# Editing a minibinder against a putative peptidase

The starting design is a helical minibinder of 84 residues that rests mainly on the loops and helices of its target, a putative peptidase from the Terrabacteria group.

Target sequence: MIIAIGGGELSTGQTLKIDKFIVSAAQKSNPKLLFIPTASLDSLGYIESVKKTYEGLGCRVEALCLVTSEYRKNEIRNLIFDSDIIYVGGGNTLFMMETWKKYQVDRYLTEVYRKGLVLSGFSAGAICWFLSGHSDSEYFTDKGNPEFIFVEGLGLIPYAVCPHYDEADRKSFDHMIQKRKEPGIALENMTALVYEKEEFKIIRCNKNNQAYIFKDGRKEKLPAIEL

Starting binder sequence: GERARRALRRLIIEIRYYFGAFGEEAYRLLREVLRAASRGEDLSGVDPERVRRLLVRIAASDRSRRQAEEYARRFRETLERVNR

The two are predicted to dock like this:
Amino acid sequence: MIIAIGGGELSTGQTLKIDKFIVSAAQKSNPKLLFIPTASLDSLGYIESVKKTYEGLGCRVEALCLVTSEYRKNEIRNLIFDSDIIYVGGGNTLFMMETWKKYQVDRYLTEVYRKGLVLSGFSAGAICWFLSGHSDSEYFTDKGNPEFIFVEGLGLIPYAVCPHYDEADRKSFDHMIQKRKEPGIALENMTALVYEKEEFKIIRCNKNNQAYIFKDGRKEKLPAIEL
Amino acid sequence: GERARRALRRLIIEIRYYFGAFGEEAYRLLREVLRAASRGEDLSGVDPERVRRLLVRIAASDRSRRQAEEYARRFRETLERVNR
């Protein structure tokens, strides 16, 4: 199962209903959650926020710090495979995907998906599950005129995705997706796509949050389950 | 000048990495400031006290709150240099 979150602030509780859904999906009283903060360069502040929220929901939280820590042979694989829940954090999508290839995390995540682990993520950590995503990765560089680009994901969900879709500068997705062959999904903040057995549904924190599908030159609002 | 604008852009990038998961308002504001700084646009309308409040709001611990105050101080100082 994959739960891909469009956005929203974890530390202030904006996504709490989705966070509870993720924890319940593990079907355990004290699930082990592995936080992957690669996109934020193993941010201590982000790790603290995830621990506060998910430990408060009954999880045992560890962080996989590929940027700042050294790991022994097989240790990365064991951390991933021994988890009940994987939560991938937001940040620089392109940097995260490049770093994962170096440590074979892209392969390990594909393997645990096939074993039925609960996979999840926010923003960049949503994009990573799809064929591609509308990414602000250039805004993390010294580039003089950064733009949104498509970044290739793991391809587990056969769509392109746009997170944060209710933000004004994300409307470039509407134009960019028309030039691509794959269909697209746009996720507003506080919505999530739940993907299982080659089917998906949309969940949301409240009625004002929407998701859309882009297919055959048309944009359509997706039905959503209010949590 | 250009040097001050580059320093402001680098600071915003550092802040975005540190918090990783912004609140919607903080995320939009800092991305808008980053874009404007990258394009040489006017930044005199940016309120550094609003930036401080947003960063403090998203801090999950006393450590993160102290870091938010330090980032806010650096943001104000750097923005003042841009606007001179």

All structures and binding effects described here are computed, not measured.

Binder helix 1 sets Ile13, Arg16 and Tyr17 against target Phe140. Helix 2 covers target Tyr139 and offers arginines to the target's acidic Glu167 and Asp169. The loop joining these helices reaches target Phe122, while binder residues 60 to 64 gather around target Glu48.

## Y17F+R63N

The predicted effect of Y17F+R63N on binding is detrimental. Phe17 lacks the hydroxyl available for hydrogen bonding to target Asn92, and Asn63 lacks the charge that pairs with target Glu48. Either loss could matter, but the mutant cannot be placed reliably.

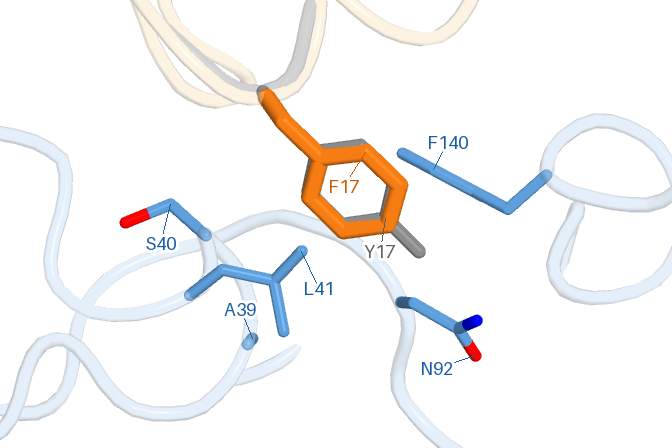
Y17F, with the old side chain gray, the new one orange, and target residues including Leu41, Asn92 and Phe140 blue. Each close-up shows one of several predicted models, with close polar atoms joined by dashes; some don't hold up in repeat predictions, and the text doesn't count them.

## L34V+A60L

With L34V+A60L, the binder likely ranks below the starting design in predicted affinity. Valine shortens a side chain resting on target Tyr139, while leucine adds bulk beside target Glu48 and Ser49. A gap or crowding is plausible, though the pose is too uncertain to tell.

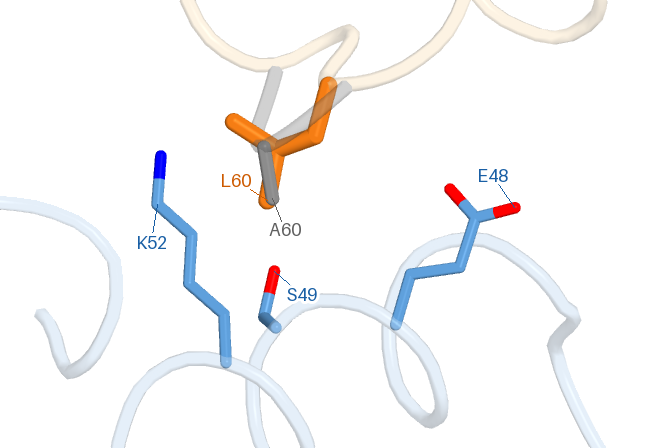
A60L beside target Glu48, Ser49 and Lys52.

## G23Y

Computationally, the G23Y mutant binds comparably to the starting design, which is retained. Gly23 grazes target Glu9; tyrosine also skims Phe122 and His164 there without settling against them. Its ring apparently buries too little surface to help.

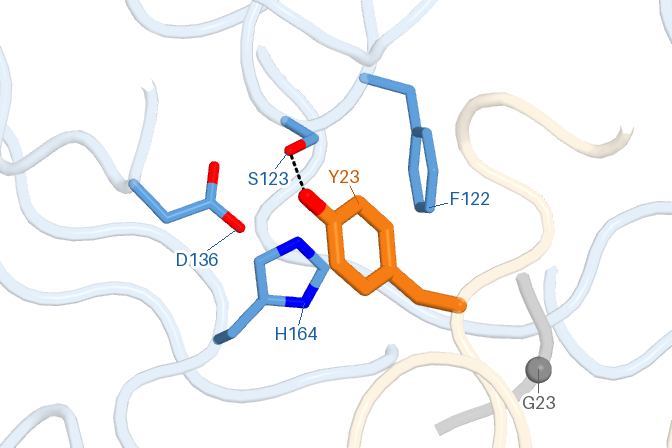
G23Y near target Phe122 and His164, with the old binder overlaid on the new pose.

## G20M+G23H

By the model's reckoning, G20M+G23H is a weaker binder than the start. Where the glycines make only glancing contact, Met20 meets target Ser40 and Gly91, and His23 forms a backbone hydrogen bond with target Glu9. Hydrogen bonds to target Asn189 and Glu48 disappear, so the added bulk may disturb the wider fit.

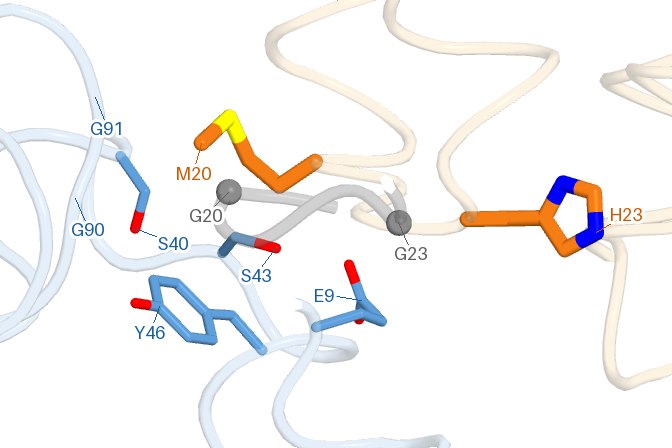
G20M+G23H among target Glu9, Ser40, Tyr46 and Gly91.

## E24K+R57E

E24K+R57E has an unfavorable effect on computed binding. Lys24 removes a negative charge near target Asp166 and Glu167 but gives up the hydrogen bond to target Asn189, and binder Ala21 leaves target Phe122. Position 57 only brushes target Thr12 either way. Any electrostatic relief seems outweighed.

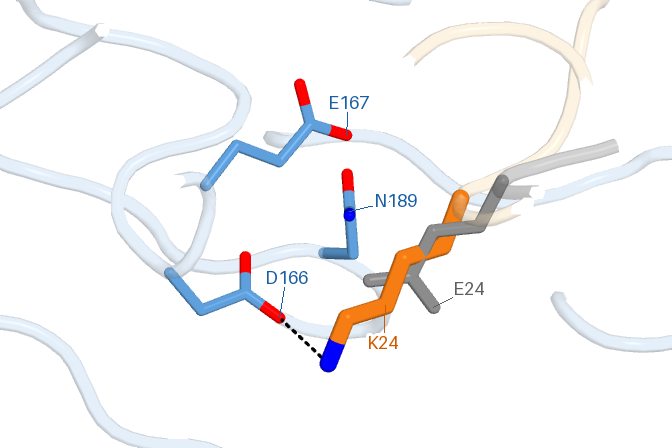
E24K near target Asp166, Glu167 and Asn189.

## Y17R

With Y17R, the binder is expected to rank far below the start. Tyr17 fits among target Ser40, Leu41, Asn92 and Phe140. The mutant has no dependable pose, but a flexible, charged chain is probably a poor substitute for that ring.

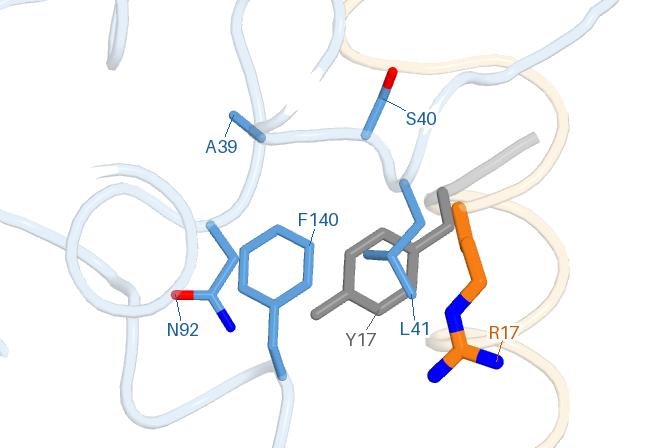
Y17R among target Ser40, Leu41, Asn92 and Phe140.

## I13Y

In the calculation, I13Y binds less well than the start. Ile13 lies against target Phe140 and Thr141, where tyrosine may be too large, although its placement is unresolved.

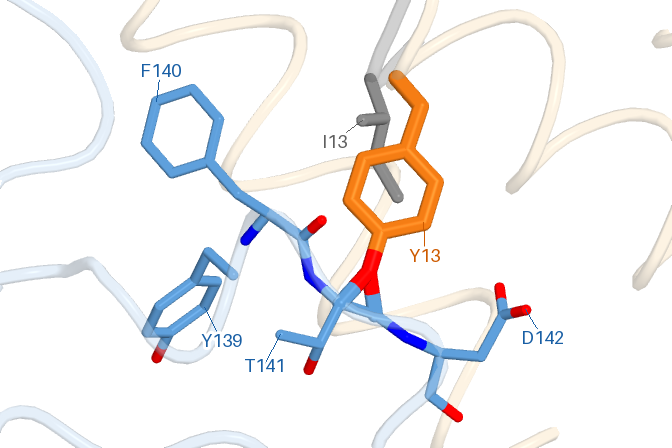
I13Y beside target Phe140 and Thr141.

## Y17I+S64K

The model makes Y17I+S64K a much weaker binder than the start. The edits replace the hydrogen-bonding partners of target Asn92 and Glu48, and no trustworthy pose emerges. The result fits a need for Tyr17, though Lys64 may contribute.

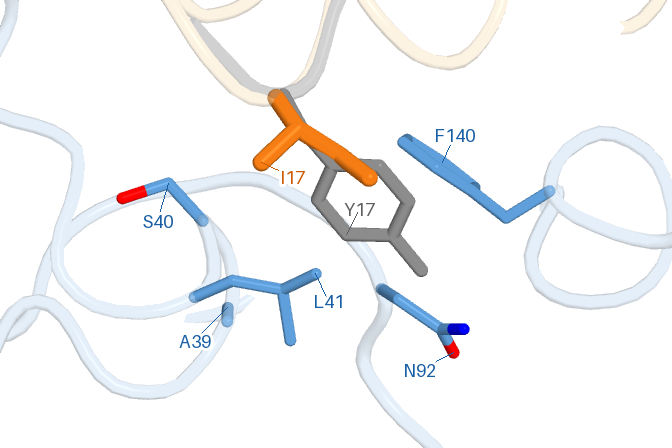
Y17I near target Asn92 and Phe140, with the mutant overlaid on the earlier pose.

## A21G

The predicted effect of A21G is strongly favorable. Removing the methyl group trades contact with target Phe122 for a backbone hydrogen bond to target Tyr46. Binder Tyr18 and Phe22 also gain hydrogen bonds, to target Gly45 and Ser11 respectively. Glycine's small size and conformational freedom probably let the loop seat more closely. This mutant becomes the best design so far.

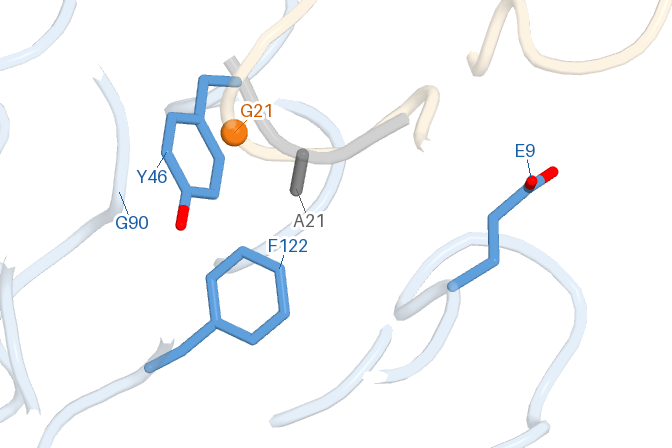
A21G near target Tyr46 and Phe122.

## R16L

With R16L, predicted binding ranks alongside that of the best design so far. Leucine keeps contact with target Phe140 but loses the salt bridge to target Asp136. New hydrogen bonds from binder Arg9 to the target backbone at Asp142 and Lys143 may compensate. The mutant is set aside.

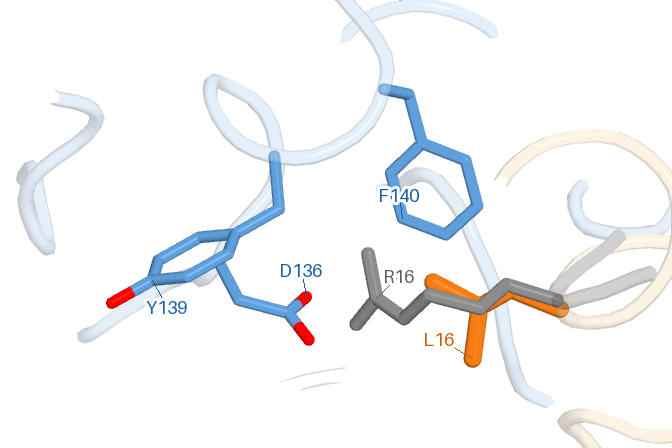
R16L beside target Asp136, Tyr139 and Phe140.

## E24D+I58A

Computationally, E24D+I58A binds more favorably than the best design so far. The shorter Asp24 stays against target Gly8, Glu9 and Phe122 and adds hydrogen bonds with Gly8 and Glu9. Ala58 exchanges packing against target Ser11 for a backbone hydrogen bond. Smaller side chains may suit this target loop, but neither edit is tested alone. Both are carried forward.

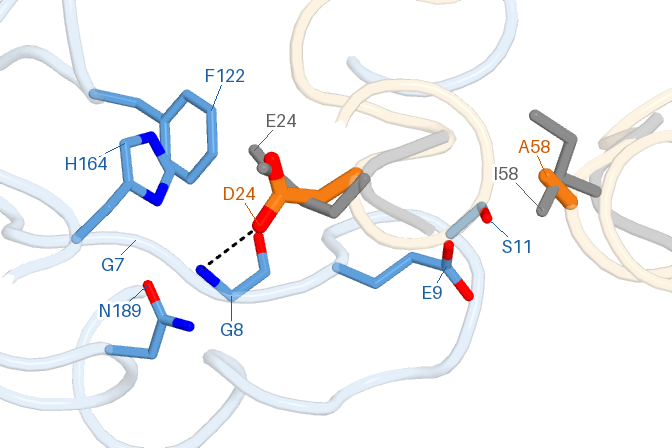
E24D+I58A near target Gly8, Glu9, Ser11 and Phe122.

## E25D

By the model's estimate, E25D is as good a binder as the best design so far. Either acid hydrogen-bonds with target Glu9 and Gln14 while sitting near Glu9's like charge. The chemistry changes little, and Glu25 stays.

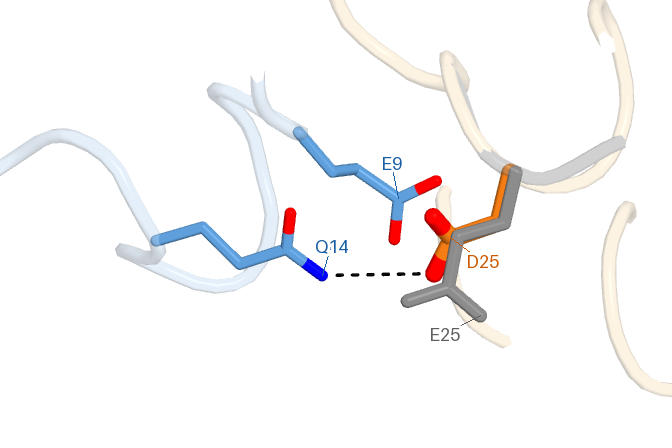
E25D beside target Glu9 and Gln14.

## R6W+R35Q

The computed effect of R6W+R35Q is severely detrimental. Arg6 scarcely reaches the target, whereas Trp6 lies against target Asn145 and Pro146 in an altered pose. Gln35 loses arginine's contact with target Tyr139 and its salt bridge to target Asp169. Either edit could drive the rearrangement.

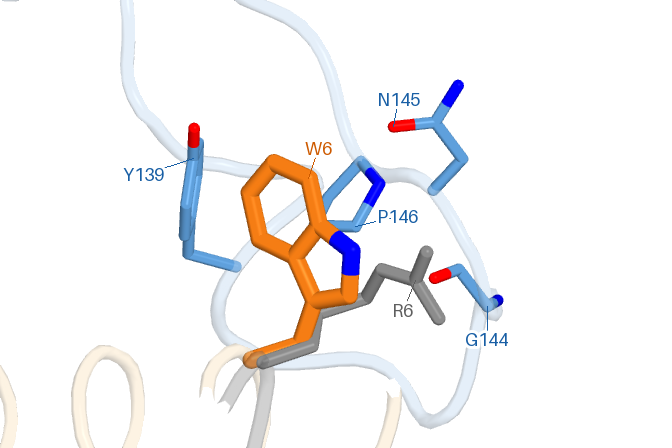
R6W near target Asn145 and Pro146, with the old binder overlaid on the new pose.

## F22S+R39L

With F22S+R39L, predicted affinity falls far below that of the best design so far. Phe22 nestles among target Leu10, Gly45, Tyr46 and Ser49; serine keeps only backbone hydrogen bonding to target Ser11. Leu39 drops the hydrogen bond to target Asn145. Lost ring packing is a likely cause, although this pair cannot establish it.

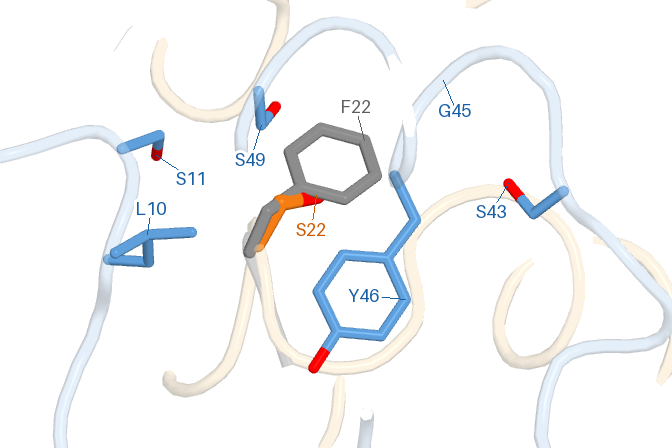
F22S among target Leu10, Ser11, Gly45, Tyr46 and Ser49.

## Y27W

In the calculation, Y27W binds far less well than the best design so far. Tryptophan preserves a hydrogen bond to target Asp136 but leans on target Tyr139 instead of Phe140. Binder Phe22 also loses contact with target Leu10, suggesting that the larger ring unsettles the neighboring loop.

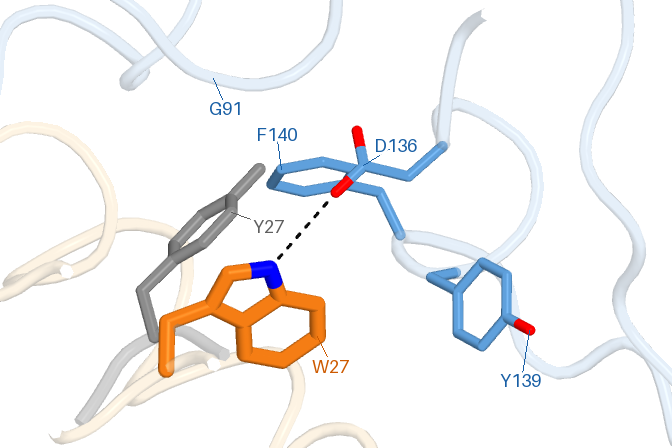
Y27W beside target Asp136, Tyr139 and Phe140.

## F22V

The model rates F22V a much weaker binder than the best design so far. Valine makes a backbone hydrogen bond to target Glu9, but the ring's packing and the bonds to target Ser11 vanish. This single edit isolates position 22, where a short, branched side chain apparently cannot fill the space.

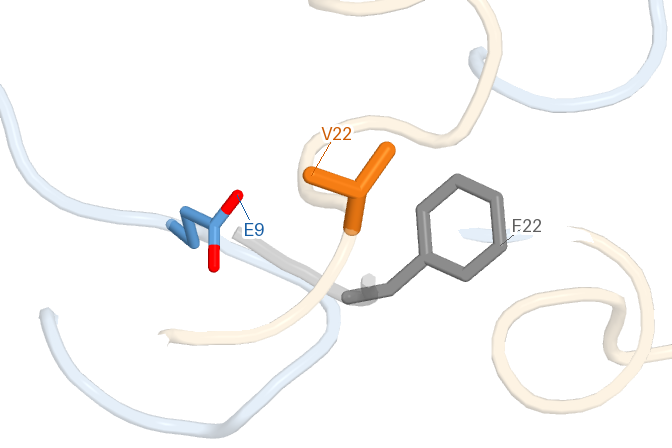
F22V near target Glu9, with the old binder overlaid on the new pose.

## R16L+F19L

R16L+F19L has a favorable effect on predicted binding, and both edits are kept. Leu16 again holds target Phe140 without bridging to target Asp136. Phe19 has no steady target contact and Leu19 merely grazes target Tyr46, but binder Gly21 regains its hydrogen bond to that tyrosine. R16L alone is neutral in an earlier background, which hints at an indirect benefit from Leu19 or the combination.

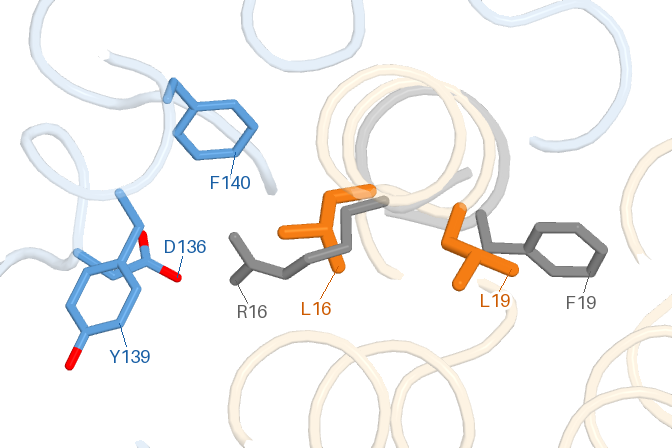
R16L+F19L with target Asp136, Tyr139 and Phe140.

## F22M+A60S

With F22M+A60S, the binder is expected to rank level with the best design so far. Met22 preserves phenylalanine's contacts with target Gly45, Tyr46 and Ser49 and its backbone bonds to target Ser11. Ser60 gains a hydrogen bond to target Ser49 but leaves target Glu48. A long hydrophobic chain seems able to replace the ring. Neither edit is adopted.

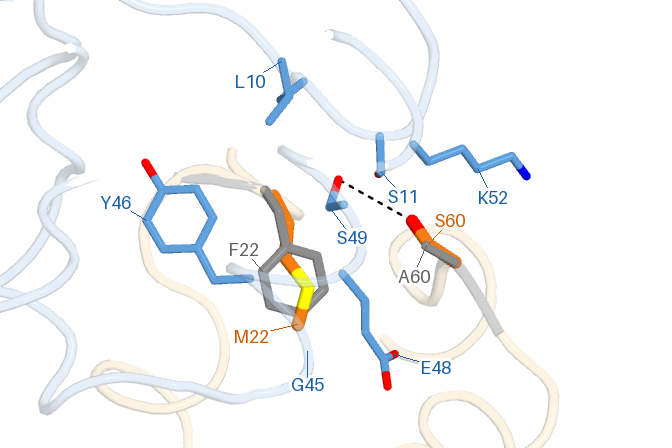
F22M+A60S near target Ser11, Tyr46, Glu48 and Ser49.

## The resulting design

The best design overall carries R16L+F19L+A21G+E24D+I58A and is predicted to bind far better than the start, in a confidently modelled complex.

Final binder sequence: GERARRALRRLIIEILYYLGGFGDEAYRLLREVLRAASRGEDLSGVDPERVRRLLVRAAASDRSRRQAEEYARRFRETLERVNR

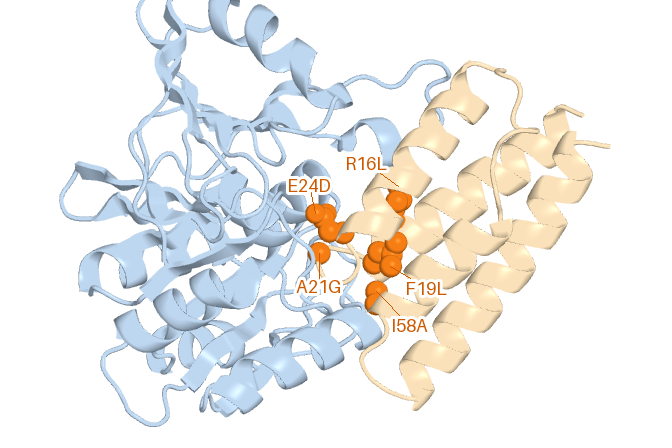
The final complex, with the target pale blue, the binder pale orange and the changed side chains as orange spheres.

## What this target wants from a binder

The predictions favor a binder loop that fits closely against target Gly8 to Ser11 and Tyr46. Glycine at binder position 21 gives the clearest gain, and position 22 needs a sizable hydrophobe, phenylalanine or possibly methionine. Asp24 with Ala58, and Leu16 with Leu19, are supported as pairs.

Around target Phe140, the predictions favor keeping binder Ile13, Tyr17 and Tyr27, the tyrosines combining packing with hydrogen bonds to target Asn92 and Asp136. Binder arginines complement target Glu48, Glu167 and Asp169, although their individual contributions are untested.

The changes to avoid are short side chains at binder position 22, replacement of Tyr17, and bulkier rings at 13 or 27. Added bulk deserves caution elsewhere too, since a new local contact can come with a poorer predicted fit overall.